Mutating a nanobody against the ATP synthase epsilon chain

An arginine offers both its charge and its strand backbone beside a hydrophobic patch on our target, the ATP synthase epsilon chain from Planctomycetia.

Target sequence: MAGISCIVVTPEDTILDEKADFVVVPLFDGELGIGANHSPMIGRLGYGELRLRTGGNVQRFYVDGGFVEVLGDTITVLTNQAVLTTEVDLEESRSQLAEANKLPIATAEQLEIRERRISQARGKIRLADRG

Starting nanobody: QVQLQESGGGLVQAGGSLRLSCAASGRTSDTLAMGWFRQAPGTEREFVAAIIWDIDRTYYADSVKGRFTISIDKAKNTVYLQMNSLKPEDTAVYYCAAGEEVVSLDRFDYWGQGTQVTVSS

Structure prediction before any mutation:
């Protein structure tokens, strides 16, 4: 029986607003599984797979960093991008990784941008490569 | 490593106001959120309010919603708690707290020493 509301928002749109039995979010250092009655929390979202389970069905999205908040039985994911994992293009993601590896690292800001782009591309490759 | 120093506590009559300040020396971009907790004698420490540093998103315990406001001054690395319409039940030691990357709203990573707020009838 579905016990959680999961809301996924980008700056442009609400991508998802659905009930789920269980949600897995990618954090910077691993995955977090969230069921009903989870303690309130805030986390920094990684670059990886968001999963929503409803009955026997699982929906899978790539999410592009941001924040997750859990308040009561509502999970809100604030991300720059959320796309179905099946729509992630493996070759495009590999090209993104190659371009990111060419980025300059002369300043702290440049290094941060490069590391972010590498992490984003690697996250997409992992998801697209699994099929 | 962030160090937290609270100020602004004291004695106030019911219905009055106080503003708490917390200076966060040594704060870095790793800080996800800052917040306030309180503890009355013989009770567990309880969540009061929190704010996500980067996007000004705020959270409040139901018991203080509408009366308390959390805010930040990023230039001064300082978080504030404006407490209005104070009740005797708000009497407690108030702790400033900071969390990195992932924070449970009932437990943060770093804590200040606390400041006493006493609300008299």
């Amino acid at each position: 029986m579905a016990g959680i509301s999961c809301i996924v928002v980008t700056p442009e749109d609400t991508i998802l607003d659905e009930k789920a039995d269980f949600v897995v979010v990618p954090l910077f250092d691993g995955e977090l599984g969230i069921g009903a009655n989870h303690s309130p929390m805030i986390g920094r979202l990684g670059y990886g797979e968001l999963r929503l389970r409803t009955g026997g069905n699982v929906q899978r999205f790539y999410v592009d960093g941001g924040f997750v908040e859990v308040l009561g039985d509502t999970i809100t994911v604030l991300t720059n991008q959320a796309v179905l994992t099946t729509e992630v293009d493996l070759e495009e993601s590999r090209s993104q990784l190659a371009e990111a590896n060419k980025l300059p690292i002369a300043t702290a800001e440049q290094l941060e941008i490069r590391e972010r782009r590498i992490s984003q591309a690697r996250g997409k490759i992992r998801l697209a490569d699994r099929g | 490593q962030v160090q937290l120093q609270e100020s602004g506590g004291g004695l106030v009559q019911a219905g009055g106001s106080l503003r708490l300040s917390c200076a966060a020396s040594g704060r870095t971009s790793d800080t996800l959120a800052m917040g306030w907790f309180r503890q009355a004698p013989g009770t567990e420490r309880e969540f009061v309010a929190a704010i996500i540093w980067d996007i000004d998103r705020t959270y409040y315990a139901d018991s203080v919603k509408g009366r308390f406001t959390i805010s930040i001054d990023k230039a001064k690395n300082t978080v504030y708690l404006q407490m209005n319409s104070l009740k005797p039940e708000d009497t407690a030691v108030y702790y400033c707290a900071a969390g990195e990357e992932v924070v449970s709203l009932d437990r943060f990573d770093y804590w200040g020493q606390g400041t006493q707020v006493t609300v008299s009838s």

Every structure and every effect on binding described here is computed, not measured. Residues are numbered sequentially along each chain, not by an antibody scheme.

At the start, the binder's Leu32 in CDR1 and Ile52 and Ile55 in CDR2 cover the patch around target Ile42 and Phe67, while the CDR3 backbone hydrogen-bonds to target Pro40, Ile42 and Arg44. Each design mutates the best binder so far, called the baseline, and is compared with it.

Design 1. What do R57K and D106Y do?

Result: They are predicted to diminish binding. Binder Arg57 forms a salt bridge with target Glu69 and rests against target Leu78, while binder Asp106 has no steady partner. Lysine keeps the charge but may miss arginine's broad hydrogen-bonding group. The variant cannot be placed reliably, so this is only an inference.

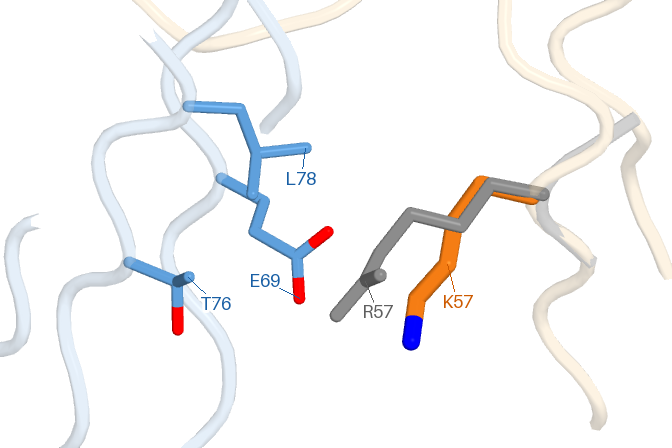
R57K is overlaid on the baseline pose near target Glu69, Thr76 and Leu78, with the old side chain gray, the new one orange and the target blue. Only one of the repeated predictions is pictured each time, with dashes for its possible hydrogen bonds; the discussion ignores those that don't recur across predictions.

Design 2. How do the aromatic mutations E101Y and S104W fare in CDR3?

Result: Predicted binding is about the same, so the baseline stays. Binder Tyr101 loses the salt bridge to target Arg44 but keeps the backbone bond to it and the contact with target Phe28. Binder Trp104 reaches target His38, Ser39 and Met41, while binder Val102 and Val103 lose their packing. Gains and losses may cancel.

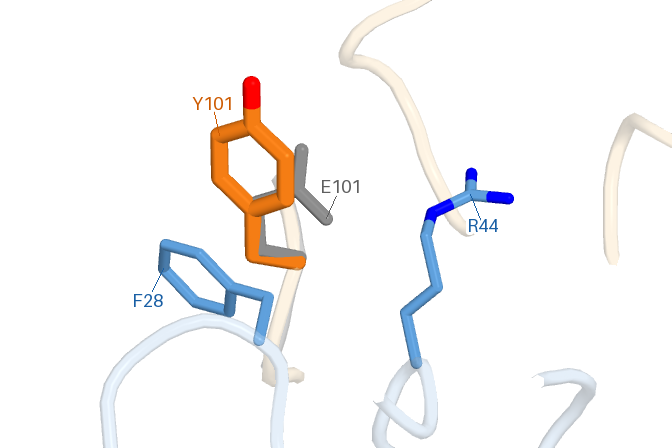
E101Y is shown with target Phe28 and Arg44.

Design 3. What follows from D54Y and V103T?

Result: Binding is predicted to diminish. In the baseline, binder Asp54 pairs with target Arg44, and binder Val103 lies against target Ile42. The mutations remove a charge and bring a hydroxyl to a hydrophobic contact. Either could matter, and the new contacts are uncertain.

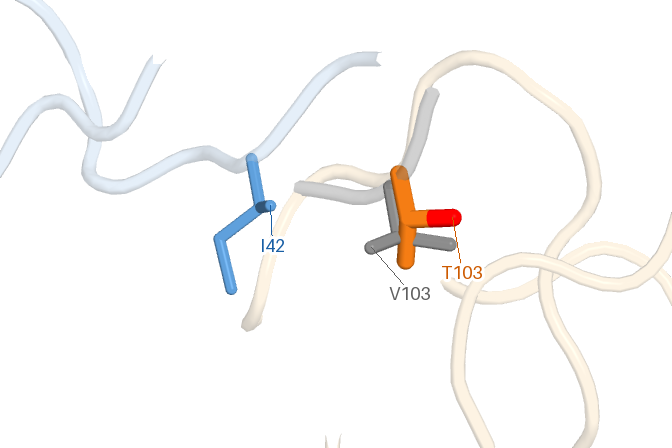
V103T is shown with target Ile42.

Design 4. What if R57F accompanies E101Y?

Result: The pair is predicted to diminish binding, and gives no dependable structure. Since E101Y is tolerated in design 2, suspicion falls on binder Phe57, which cannot replace arginine's salt bridge to target Glu69.

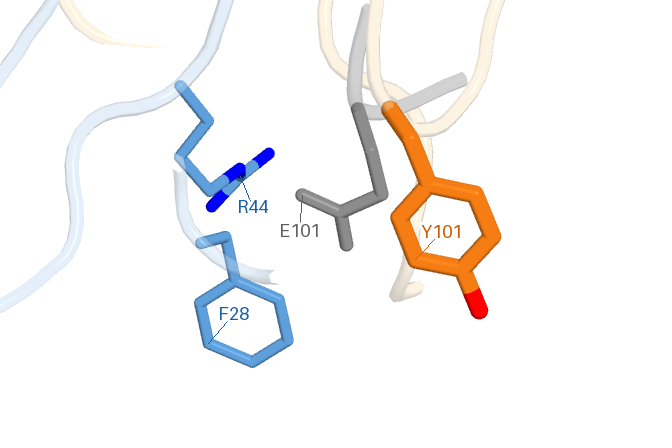
E101Y appears beside target Phe28 and Arg44.

Design 5. What is the effect of R57A with D106N?

Result: Predicted binding diminishes sharply. Alanine has neither the charge that binder Arg57 offers target Glu69 nor its reach toward target Leu78. That is a plausible cause, but the complex is poorly defined and D106N may contribute.

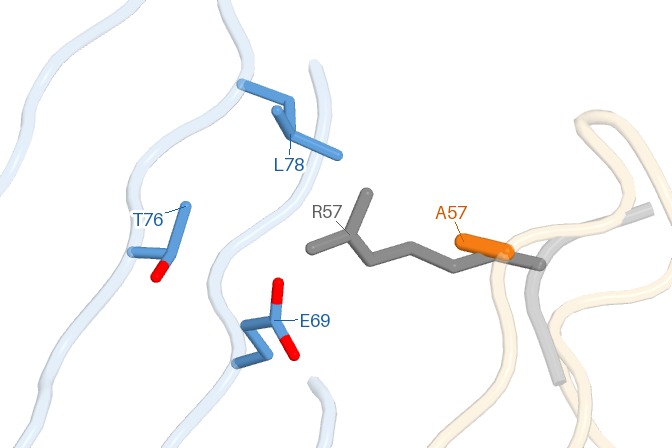
R57A is shown with target Glu69, Thr76 and Leu78.

Design 6. How do E101I and V102M compare with the baseline?

Result: They leave predicted binding roughly level and are not kept. Binder Ile101 retains the backbone bond to target Arg44, loses the salt bridge and touches target Asp29 instead of Phe28. Binder Met102 contacts target Met41 as well as Gly43, and binder Thr31 gains a backbone hydrogen bond to target Arg44. Added contacts need not add up to a gain.

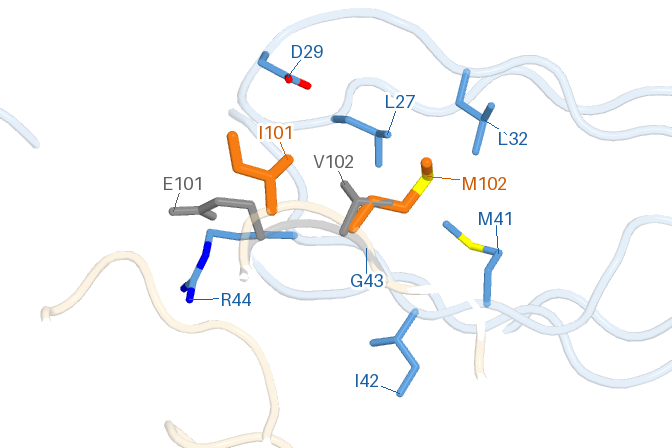
E101I and V102M appear among target residues including Asp29, Met41, Gly43 and Arg44.

Design 7. What happens with D30Y and E101T?

Result: Little change in binding is predicted, and the baseline stands. Binder position 30 only grazes target Arg44, before and after. Binder Thr101 keeps just the backbone bond to that arginine, and binder Val102 and Val103 lose packing. The glutamate side chain at 101 again looks dispensable.

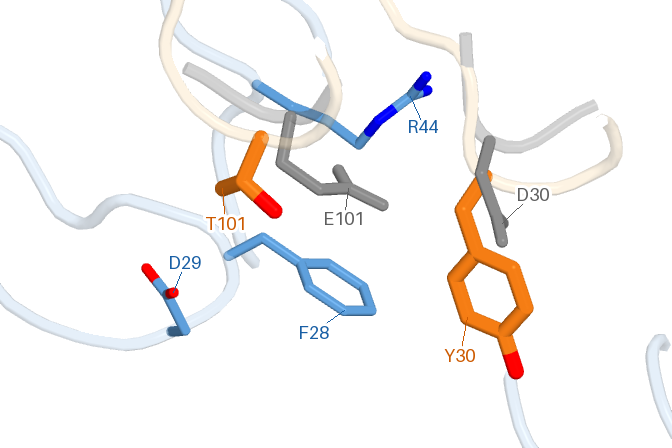
E101T and D30Y are shown with target Phe28, Asp29 and Arg44.

Design 8. What do D30S and V103W bring?

Result: They are predicted to diminish binding greatly. Binder Val103 meets target Ile42 through both backbone and side chain, whereas binder Asp30 is peripheral. Tryptophan may be too bulky to let the backbones meet, though no trustworthy structure confirms this.

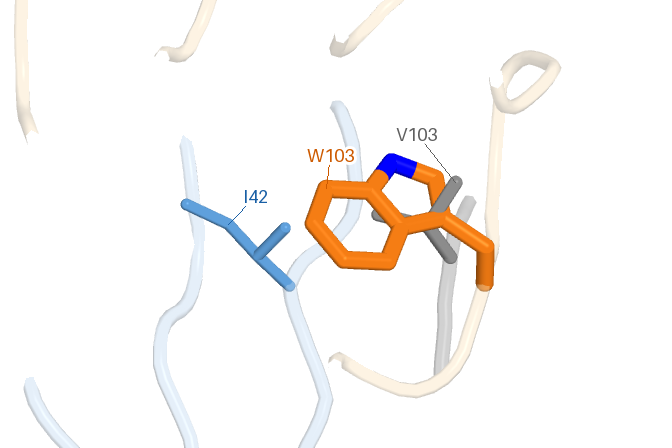
V103W appears beside target Ile42.

Design 9. How does the binder respond to D54T and L105R?

Result: Predicted binding is greatly diminished, and the binder's position becomes uncertain. Binder Leu105 sits on target Pro40 and Ile42, a nonpolar surface that probably suits arginine poorly. D54T also removes the charge that pairs with target Arg44, so the blame cannot be divided.

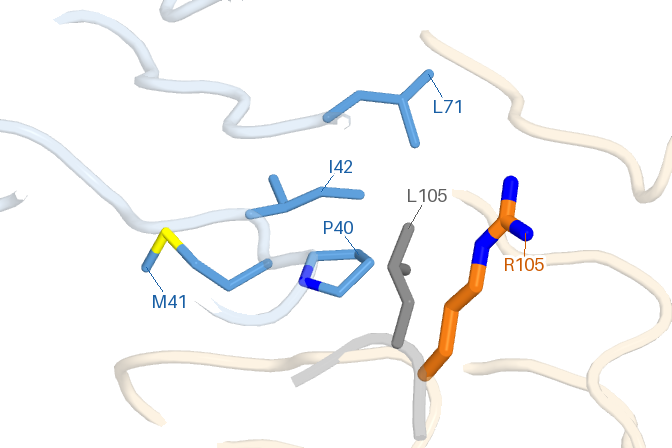
L105R is shown with target Pro40, Met41, Ile42 and Leu71.

Design 10. What about Y59K with V102W?

Result: Together they are predicted to diminish binding severely. Binder Tyr59 lies across target Ile42, Glu69 and Leu71 and hydrogen-bonds to the glutamate. Lysine could complement that acid but lacks the ring, while tryptophan may crowd the spot where binder Val102 meets target Gly43. The new contacts cannot be assigned.

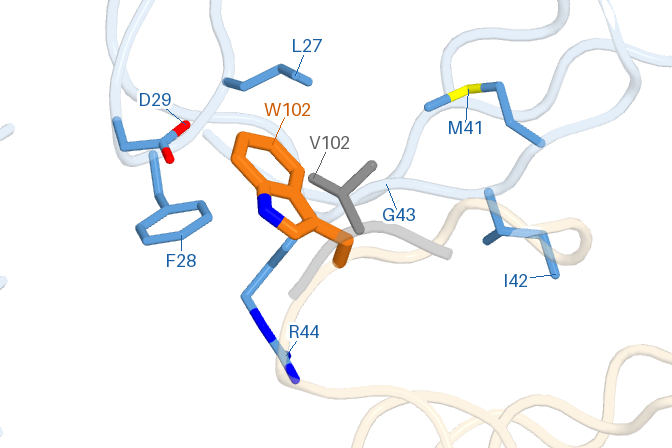
V102W is overlaid on the baseline pose near target residues including Leu27, Met41 and Gly43.

Design 11. What do the conservative mutations R57K and Y59F do?

Result: They are predicted to diminish binding, with no clear binding geometry. Both original binder residues make polar contacts with target Glu69. Keeping a positive charge and a ring is apparently not enough, which suggests that the exact hydrogen-bonding groups matter.

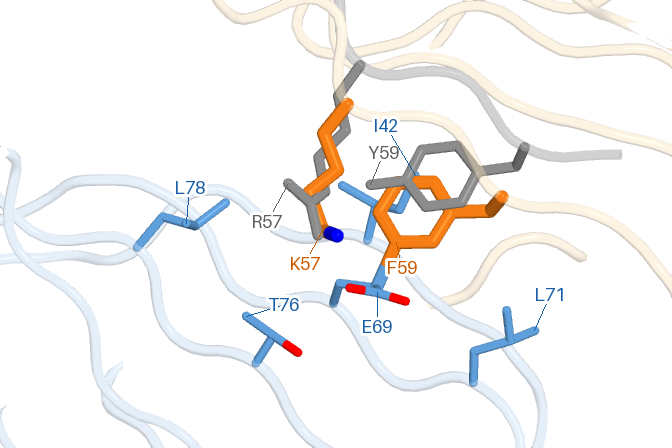
Y59F and R57K appear with target Ile42, Glu69, Leu71, Thr76 and Leu78.

Design 12. How do L32H and V102F fare?

Result: Binding is predicted to diminish steeply. Binder Leu32 nestles against target Ile42, Gly43 and Phe67, where a polar histidine may fit badly. A ring replacing binder Val102 could also crowd target Gly43. The model is too uncertain to separate these ideas.

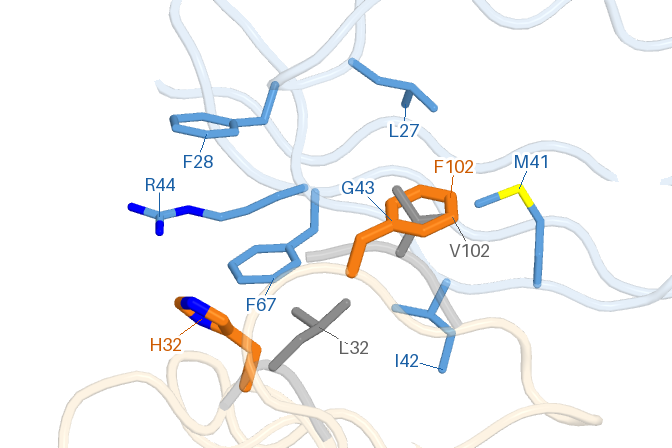
V102F and L32H appear among target residues including Ile42, Gly43 and Phe67.

Design 13. What happens when I55V joins Y59K?

Result: The combination is predicted to diminish binding markedly, leaving the new contacts unresolved. Valine shortens binder Ile55, which touches target Phe67. Both designs containing Y59K suffer large losses, pointing to the tyrosine without isolating it.

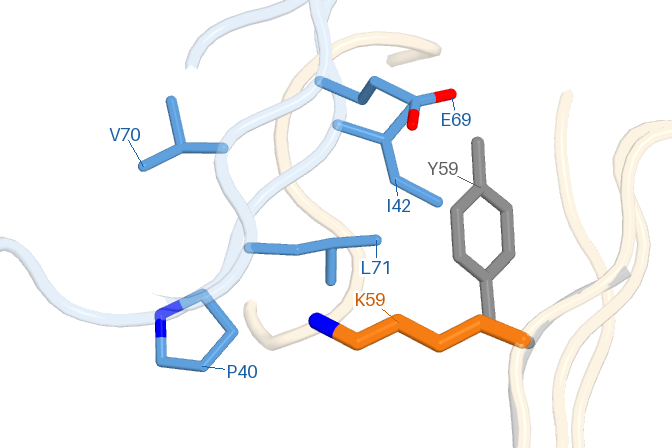
Y59K is overlaid on the baseline pose near target residues including Ile42, Glu69 and Leu71.

Design 14. What comes of E101G and L105F?

Result: They are predicted to boost binding, and this design becomes the baseline. Binder Phe105 keeps leucine's contacts with target Pro40 and Ile42 and extends to target Leu71. Binder Gly101 gives up the side-chain contacts but still bonds to the backbone of target Arg44. Binder Thr31 gains a hydrogen bond to that arginine, while binder Val102 loses its packing against target Gly43. Fuller coverage of the hydrophobic patch may explain the gain, though neither mutation is tested alone.

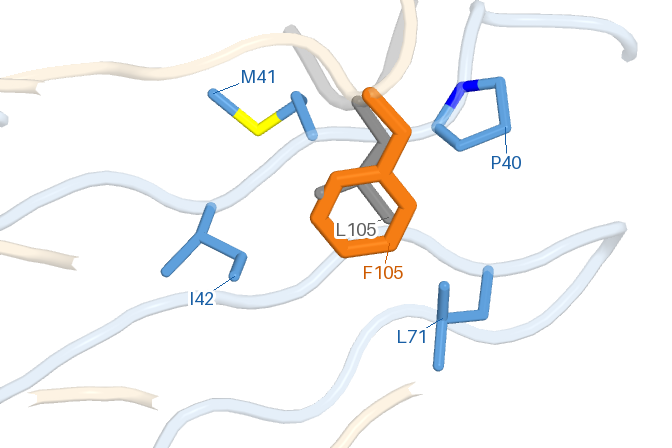
L105F is shown with target Pro40, Met41, Ile42 and Leu71.

Design 15. What is the effect of D56G with V102K?

Result: The pair is predicted to boost binding, and both mutations carry forward. Binder Val102 only brushes the target in the baseline, whereas Lys102 forms a salt bridge with Asp29 in a target loop. A slender, flexible cation seems to suit this spot. Binder position 56 has no steady contact either way, so contacts cannot explain any contribution from it.

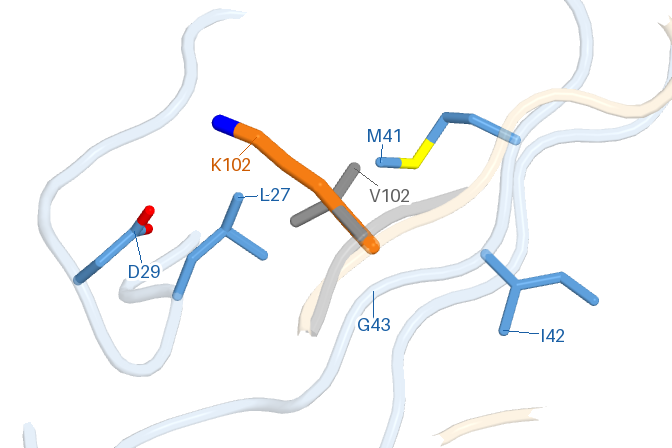
V102K appears with target Leu27, Asp29, Met41, Ile42 and Gly43.

Design 16. How do I52M and D54E fare in CDR2?

Result: A boost in binding is predicted, and both join the baseline. Binder Met52 touches target Ile42 and Phe67, as isoleucine does. Binder Glu54 preserves the salt bridge to target Arg44 and, being one carbon longer, also leans on target Phe67. The gain could come from either change.

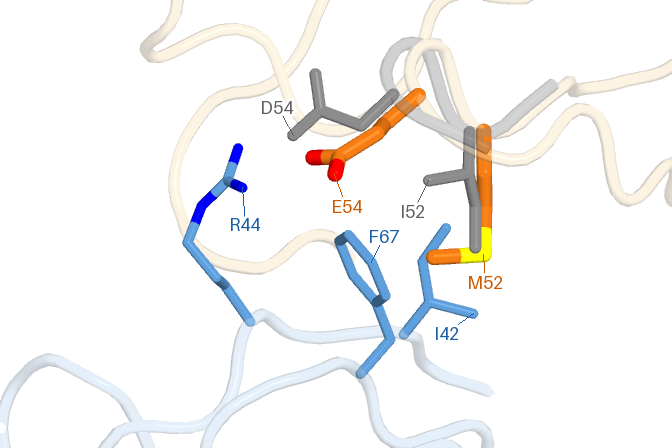
I52M and D54E are shown with target Ile42, Arg44 and Phe67.

Design 17. What if S104R comes with the reversal F105L?

Result: Predicted binding holds about steady, and neither is adopted. Binder Arg104, like serine, only skims target Pro40 and Met41. Binder Leu105 loses target Leu71 but makes a backbone bond to target Pro40 that the baseline now lacks, and binder Met52 slips off target Ile42. This cautions against crediting phenylalanine alone for design 14.

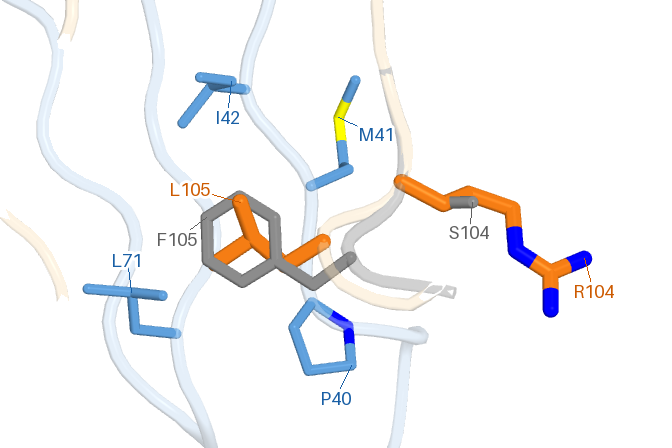
F105L and S104R appear with target Pro40, Met41, Ile42 and Leu71.

Design 18. What do D30N and E54A do?

Result: They are predicted to leave binding much as it is, so the baseline stays. Binder Asn30 keeps the backbone hydrogen bond that Asp30 now makes to target Arg44. Binder Ala54 loses its salt bridge to that arginine and most contact with target Phe67. The contacts do not explain why this costs so little, but an acid at 54 appears optional here.

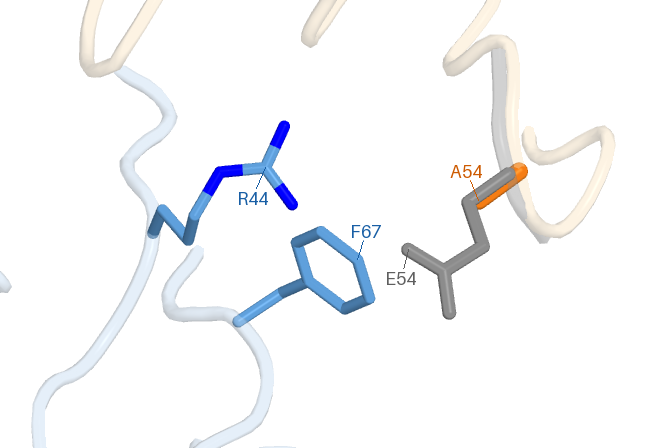
E54A is shown with target Arg44 and Phe67.

The best overall is design 16, carrying I52M, D54E, D56G, E101G, V102K and L105F. Together these are predicted to boost binding greatly over the start, with moderate confidence in the modelled interface.

Final sequence: QVQLQESGGGLVQAGGSLRLSCAASGRTSDTLAMGWFRQAPGTEREFVAAIMWEIGRTYYADSVKGRFTISIDKAKNTVYLQMNSLKPEDTAVYYCAAGEGKVSFDRFDYWGQGTQVTVSS

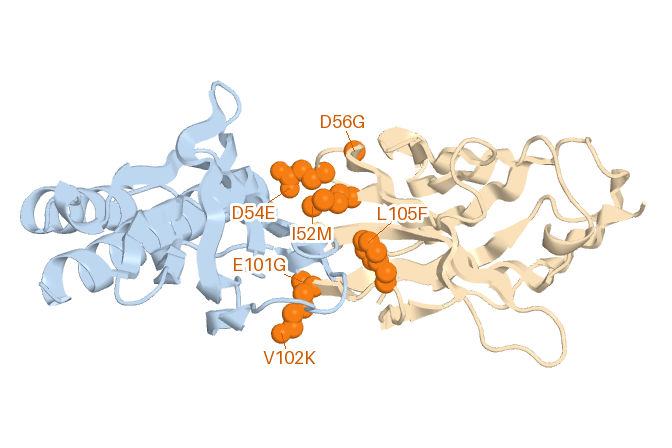
The final complex has the target in pale blue and the binder in pale orange, with side chains that differ from the start as orange spheres.

What does this target want? The predictions favor nonpolar side chains at binder positions 32, 52, 55, 103 and 105, covering target Pro40, Ile42, Phe67 and Leu71, with a compact valine at 103 and leucine or phenylalanine at 105. They also favor binder Arg57 and Tyr59 around target Glu69, and binder Lys102 facing target Asp29. Binder positions 101 and 103 supply backbone bonds to target Arg44 and Ile42, and the side chain at 101 can vary widely. Either salt bridge to target Arg44 seems expendable.

Because all mutations come in pairs, the warnings are inferences. The predictions argue against replacing binder Arg57 or Tyr59, putting polar or charged groups at binder positions 32, 103 or 105, and placing large rings at 102 or 103.